# Shaping a minibinder against malate dehydrogenase

The surface we are looking at belongs to malate dehydrogenase from Campylobacterales. The binder covered a patch made mostly of loops, taking in both ends of the target chain, a methionine on a strand and a helical stretch rich in lysine.

Here is the target: MGFKPRRRNPIVQLRPRQISYEEGGRHITLLSLNRDTMEIEVEIKEGNVSTVVSDFPFAHLPKKIKKEINPL

And here is the starting minibinder, 94 residues long: SMIIYIDDDGRLVAELPDLNIDIEFIGNNAWAFDYDKDLAYHINLDTYEYDVWSVEEDDDGNLIATLTDLADDPDVKATVEMAIKAIDIALALQ

Every structure and outcome here was computed, and none has been confirmed by experiment.

The binder met the target mainly through its strands. Its W31, F33 and W53 lay against hydrophobic target residues, including F3, M38, P71 and L72, with salt bridges elsewhere on the face. Each trial mutated the running best and was compared with it.

## The lysine patch and the charged contacts

Trial 1 combined L67->Y and K77->R, and the prediction came back: better. On strand 7, the tyrosine lay against target K63, K66 and K67, as the leucine had. A ring with a polar tip may suit lysines, whose long carbon chains end in a charge. Binder R77, on the helix, made no lasting contact, while binder D9 gained a salt bridge to target R7. Neither mutation was tested alone, and both were carried forward.

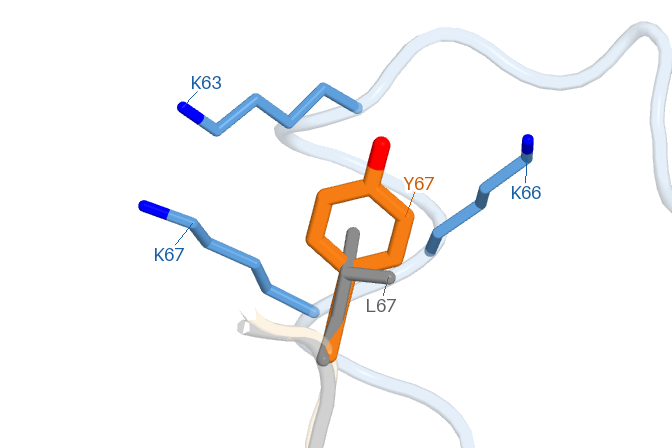
L67->Y beside target K63, K66 and K67, with the old side chain in gray, the new one in orange and target residues in blue. Only one of the repeated predictions is pictured each time, with dashes for its possible hydrogen bonds; some don't hold up in repeat predictions, and the text doesn't count them.

For F33->I and Y67->L, in trial 2, the model expected binding to fall sharply. Binder F33, on strand 4, had rested on target F3 and L72, and Y67 on the lysines, but the variant could not be placed reliably. Because the starting design had docked with L67, suspicion fell mainly on the loss of the F33 ring.

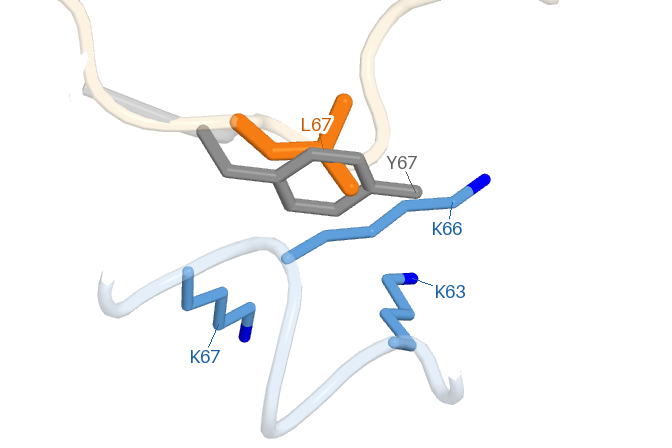
Y67->L beside target K63, K66 and K67.

Following R11->Y and H42->V in trial 3, the complex was predicted to be about equally stable. Position 11 gave up a salt bridge to target D36 and only grazed target R8, and the shorter V42 hardly reached target M38. The binder shifted and exchanged several salt bridges, with its D69 now reaching target K67, which may have offset the losses. The running best stayed.

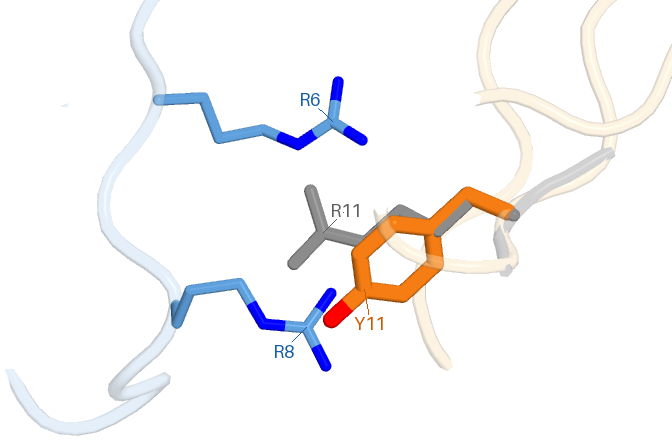
R11->Y near target R6 and R8, with the old binder laid onto the new pose.

Trial 4 brought I26->Y and V55->Y, and the computed verdict was worse. Y26 kept the contact with target D36 and added a hydrogen bond to target R7. Where V55 had touched target F3, Y55 also hydrogen-bonded to its backbone and reached target P5 and L72. These added contacts did not explain the decline, and the pair was dropped.

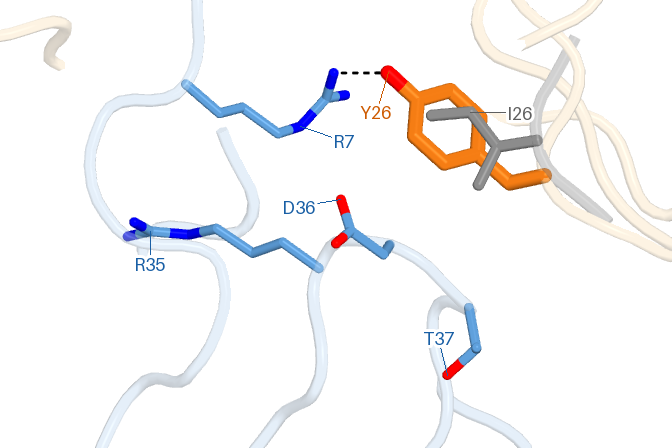
I26->Y among target R7, R35, D36 and T37.

For D51->E and E57->I, in trial 5, binding was expected to hold. Both strand 6 positions kept their partners: E51 still paired with target K66, and I57 still leaned on target F3. The salt bridge apparently tolerated a longer acid, but neither mutation was kept.

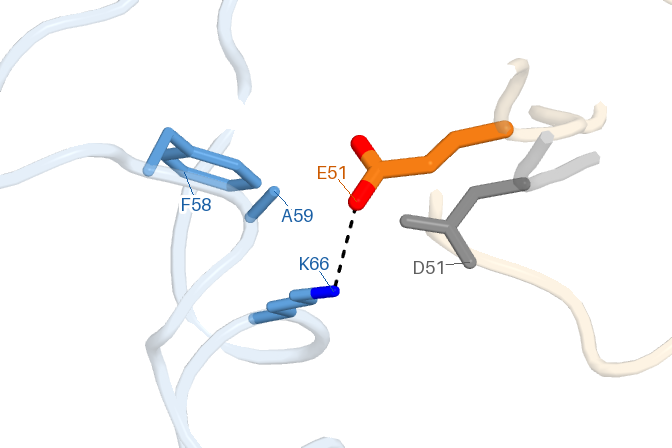
D51->E near target F58, A59 and K66.

## The hydrophobic face and its margins

Following W31->I and F33->Q in trial 6, the modelled complex was far less stable, with no dependable binding arrangement. Between them, these strand 4 rings had covered target F3, M38, P71 and L72. A smaller isoleucine and a polar glutamine probably could not cover so broad a nonpolar surface, and both were discarded.

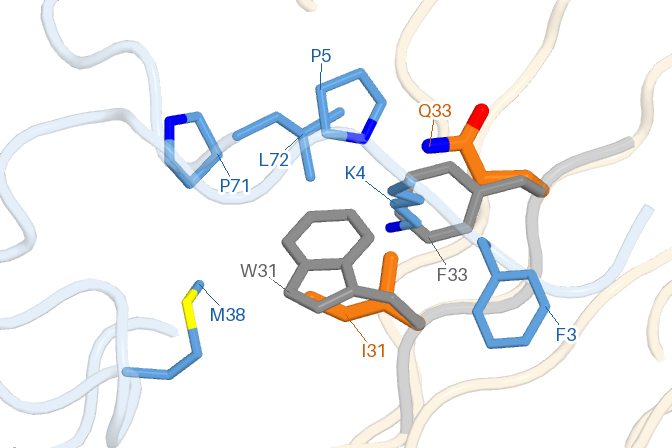
W31->I and F33->Q with target F3, P5, M38, P71 and L72.

Trial 7 paired D7->Y with W53->I, and the model's call was far worse. Binder D7 had formed a salt bridge with target R6, and W53 had lain against target F58, K66 and P71. The variant found no convincing position on the target. A charge and a large ring went together, so either loss could have been responsible.

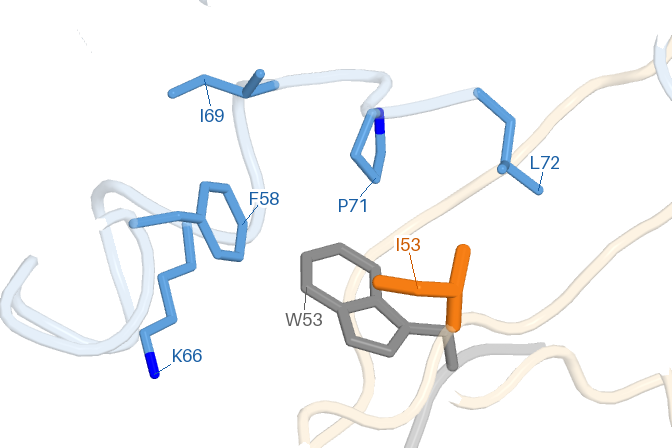
W53->I among target F58, K66, I69, P71 and L72.

For V55->I and D69->A, in trial 8, predicted binding fell steeply, and the docking again became uncertain. V55 had touched target F3, and D69, in a loop, had paired with target K63. Alanine cannot make that salt bridge, and isoleucine may have fitted less neatly than valine, but the trial did not separate these effects.

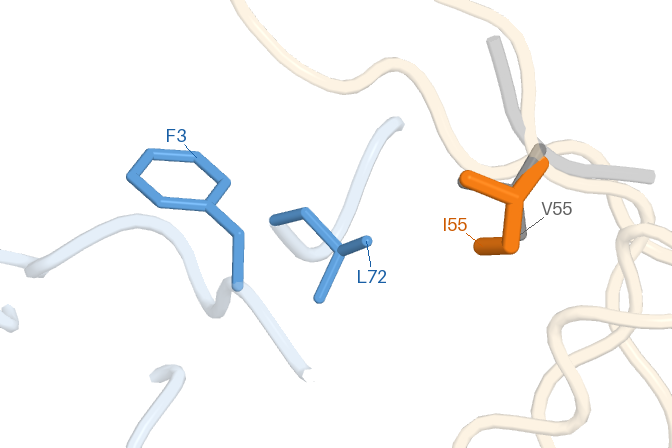
V55->I beside target F3 and L72.

Following N62->E and D69->E in trial 9, the computed stability was about the same. Position 62 traded a contact with target R8 for a salt bridge to target R6, and the longer E69 reached target K67 as well as K63. Packing was both gained and lost elsewhere. Exposed ion pairs compete with water, which may be why adding them brought little. The trial 1 design remained the running best.

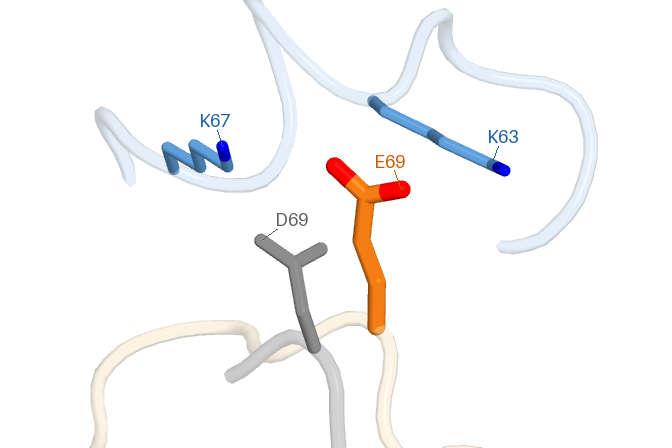
D69->E with target K63 and K67.

Trial 10 made a single mutation, N44->W, and the prediction was better. The asparagine, on strand 5, had no consistent partner, whereas the tryptophan reached target M38 and A59. The large ring plausibly extended the hydrophobic interface, enough to outweigh losses that included the salt bridge from binder D9 to target R7. Here the credit belonged to one mutation, and W44 joined the running best.

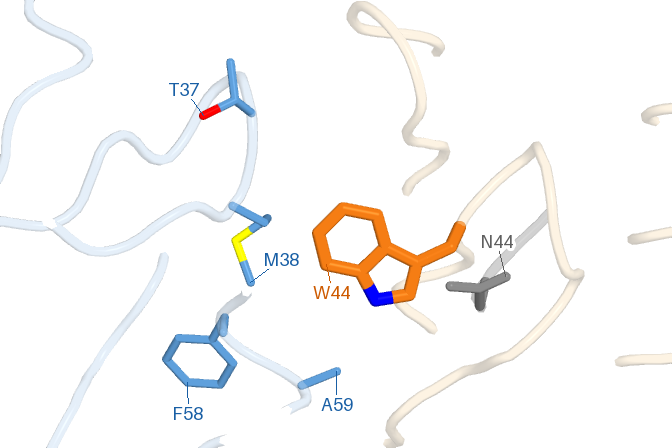
N44->W beside target T37, M38, F58 and A59.

For E49->D, in trial 11, the model expected binding to stay level. Neither acid engaged the target from this strand 6 position, so shortening it probably mattered little, although some contacts rearranged elsewhere. It was not adopted.

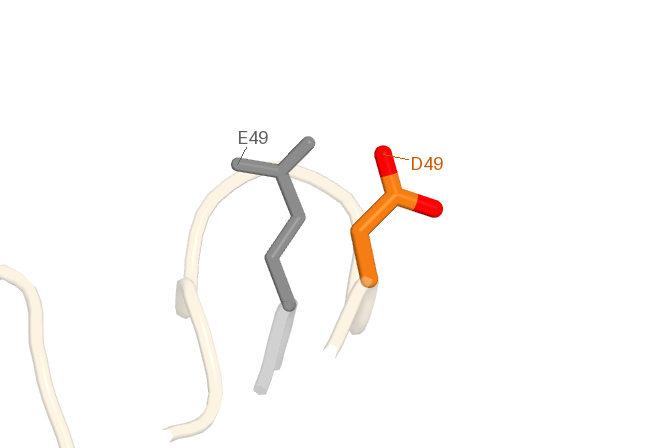
E49->D, with no target residue close enough to be drawn.

Following F33->I and V55->I in trial 12, the complex was predicted to be less stable. In the running best, F33 lay on target P5 and L72, but I33 reached only target F3. Position 55 merely brushed target L72 before and after. The contacts again pointed to the missing ring, without isolating it, and neither mutation was retained.

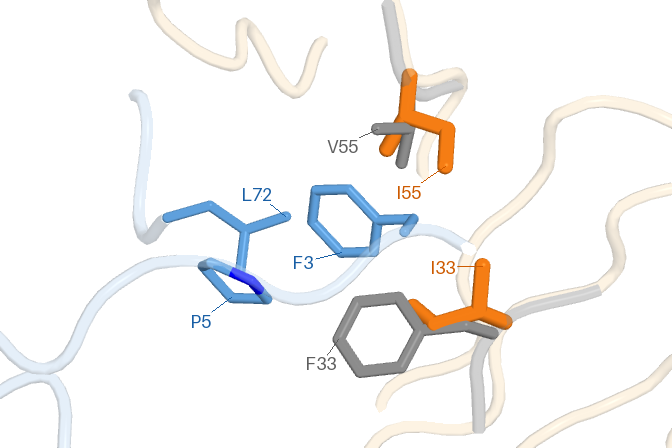
F33->I and V55->I near target F3, P5 and L72.

## The outer strands and the target's chain ends

Trial 13 introduced L63->D and A65->E on strand 7, and the computed call was far worse. Both original residues had made backbone hydrogen bonds to target N70 and touched target L72, and L63 had also covered target F3 and P5. In a shifted pose, D63 kept only P5, while E65 paired with target R7 and R35 and bonded to the L72 backbone. The new charged contacts apparently could not replace the nonpolar packing and the original backbone alignment.

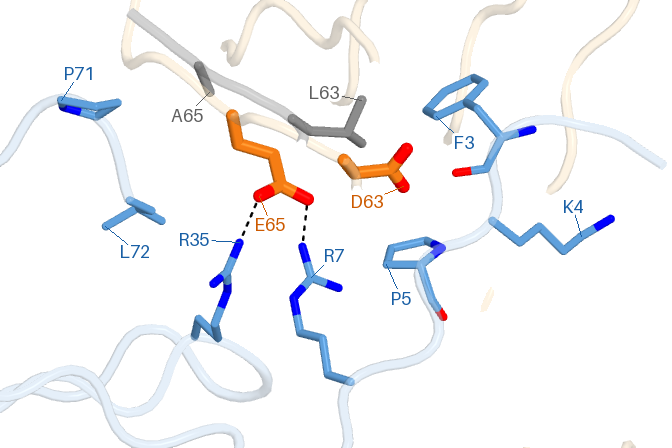
L63->D and A65->E with target F3, P5, R7, R35 and L72.

For L39->R and D51->N, in trial 14, binding was expected to fall. L39 had made no steady contact, and R39 only skimmed target F3. The neutral N51 lost the salt bridge to target K66, and binder N29 and W44 came away from target M38. Since glutamate had been tolerated at 51, charge seemed to matter there, though the arginine may have contributed. The pair was set aside.

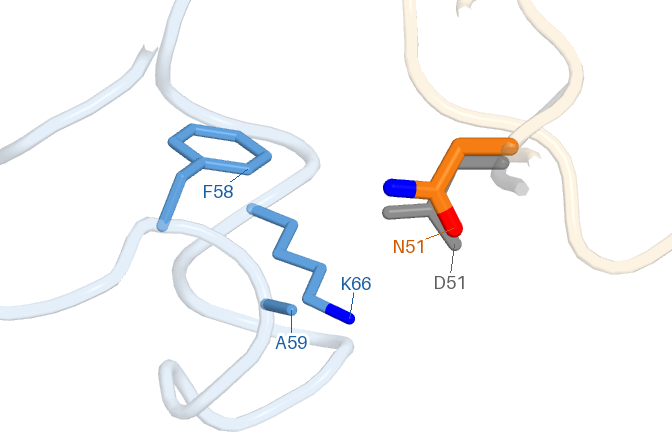
D51->N near target F58, A59 and K66.

Following D22->N and E24->F in trial 15, the modelled complex was more stable. On strand 3, E24 had scarcely reached target P5, whereas F24 settled against target K4 and P5. Position 22 went from no steady contact to a light touch on target M1. Binder R11 left target D36 for the backbone of target P5, a residue that binder I26 now also contacted. Aromatic rings pack well against proline, making F24 the likelier contributor, but both mutations were carried forward together.

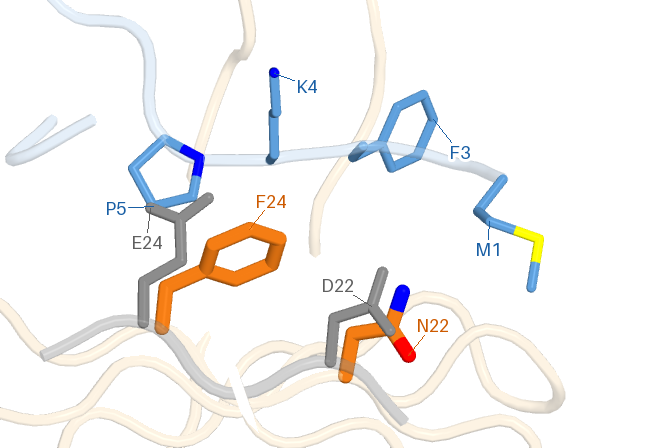
D22->N and E24->F beside target M1, F3, K4 and P5.

Trial 16 tested G61->L and I64->L, and the prediction was far worse, with no trustworthy placement of the binder. G61 had made a backbone hydrogen bond to target R6, while I64 had only grazed target N70. Glycine permits backbone shapes that leucine disfavors, so its replacement may have disrupted strand 7, although an effect at 64 could not be excluded.

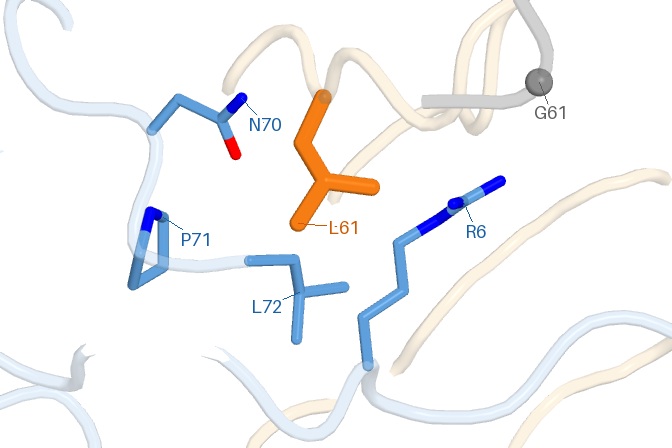
G61->L near target R6, N70, P71 and L72, with the variant laid onto the earlier design's pose.

## The interface as a whole

The overall best was the trial 15 design, carrying D22->N, E24->F, N44->W, L67->Y and K77->R. It was predicted to be far better than the start, and its interface was modelled with confidence.

Here is its sequence: SMIIYIDDDGRLVAELPDLNINIFFIGNNAWAFDYDKDLAYHIWLDTYEYDVWSVEEDDDGNLIATYTDLADDPDVRATVEMAIKAIDIALALQ

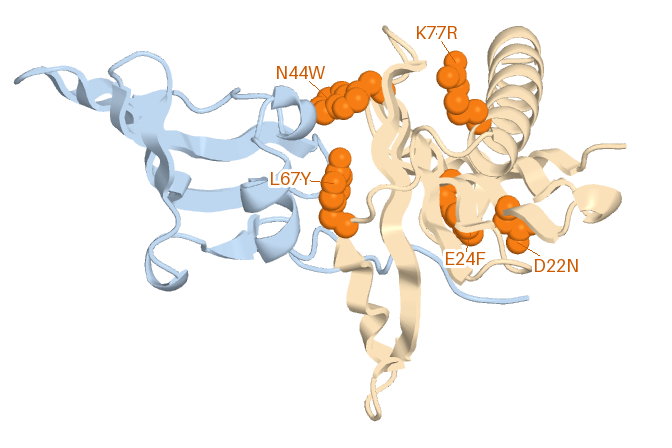
The whole final complex, with the target in pale blue, the binder in pale orange and side chains that differ from the start as orange spheres.

So what does this target want? The predictions favored a broad aromatic face, with binder W31, F33 and W53 over target F3, M38, F58, P71 and L72. They also favored rings that extended it: W44 by target M38 and A59, the one gain traced to a single mutation, and probably F24 on target P5 and Y67 along the lysines.

Around that face, they favored acids at binder 51 and 69, facing target K66 and K63, and a compact valine at 55. On strand 7, the preferred pattern was glycine at 61 and nonpolar L63 and A65, with backbone hydrogen bonds to target R6 and N70.

The cautions came from paired mutations, so they are less certain for any one position. The predictions argued against shrinking the central rings, neutralizing those acids, enlarging residues 55 or 61, and placing acids at 63 and 65. Extra salt bridges or hydrogen bonds were no guarantee of stronger predicted binding.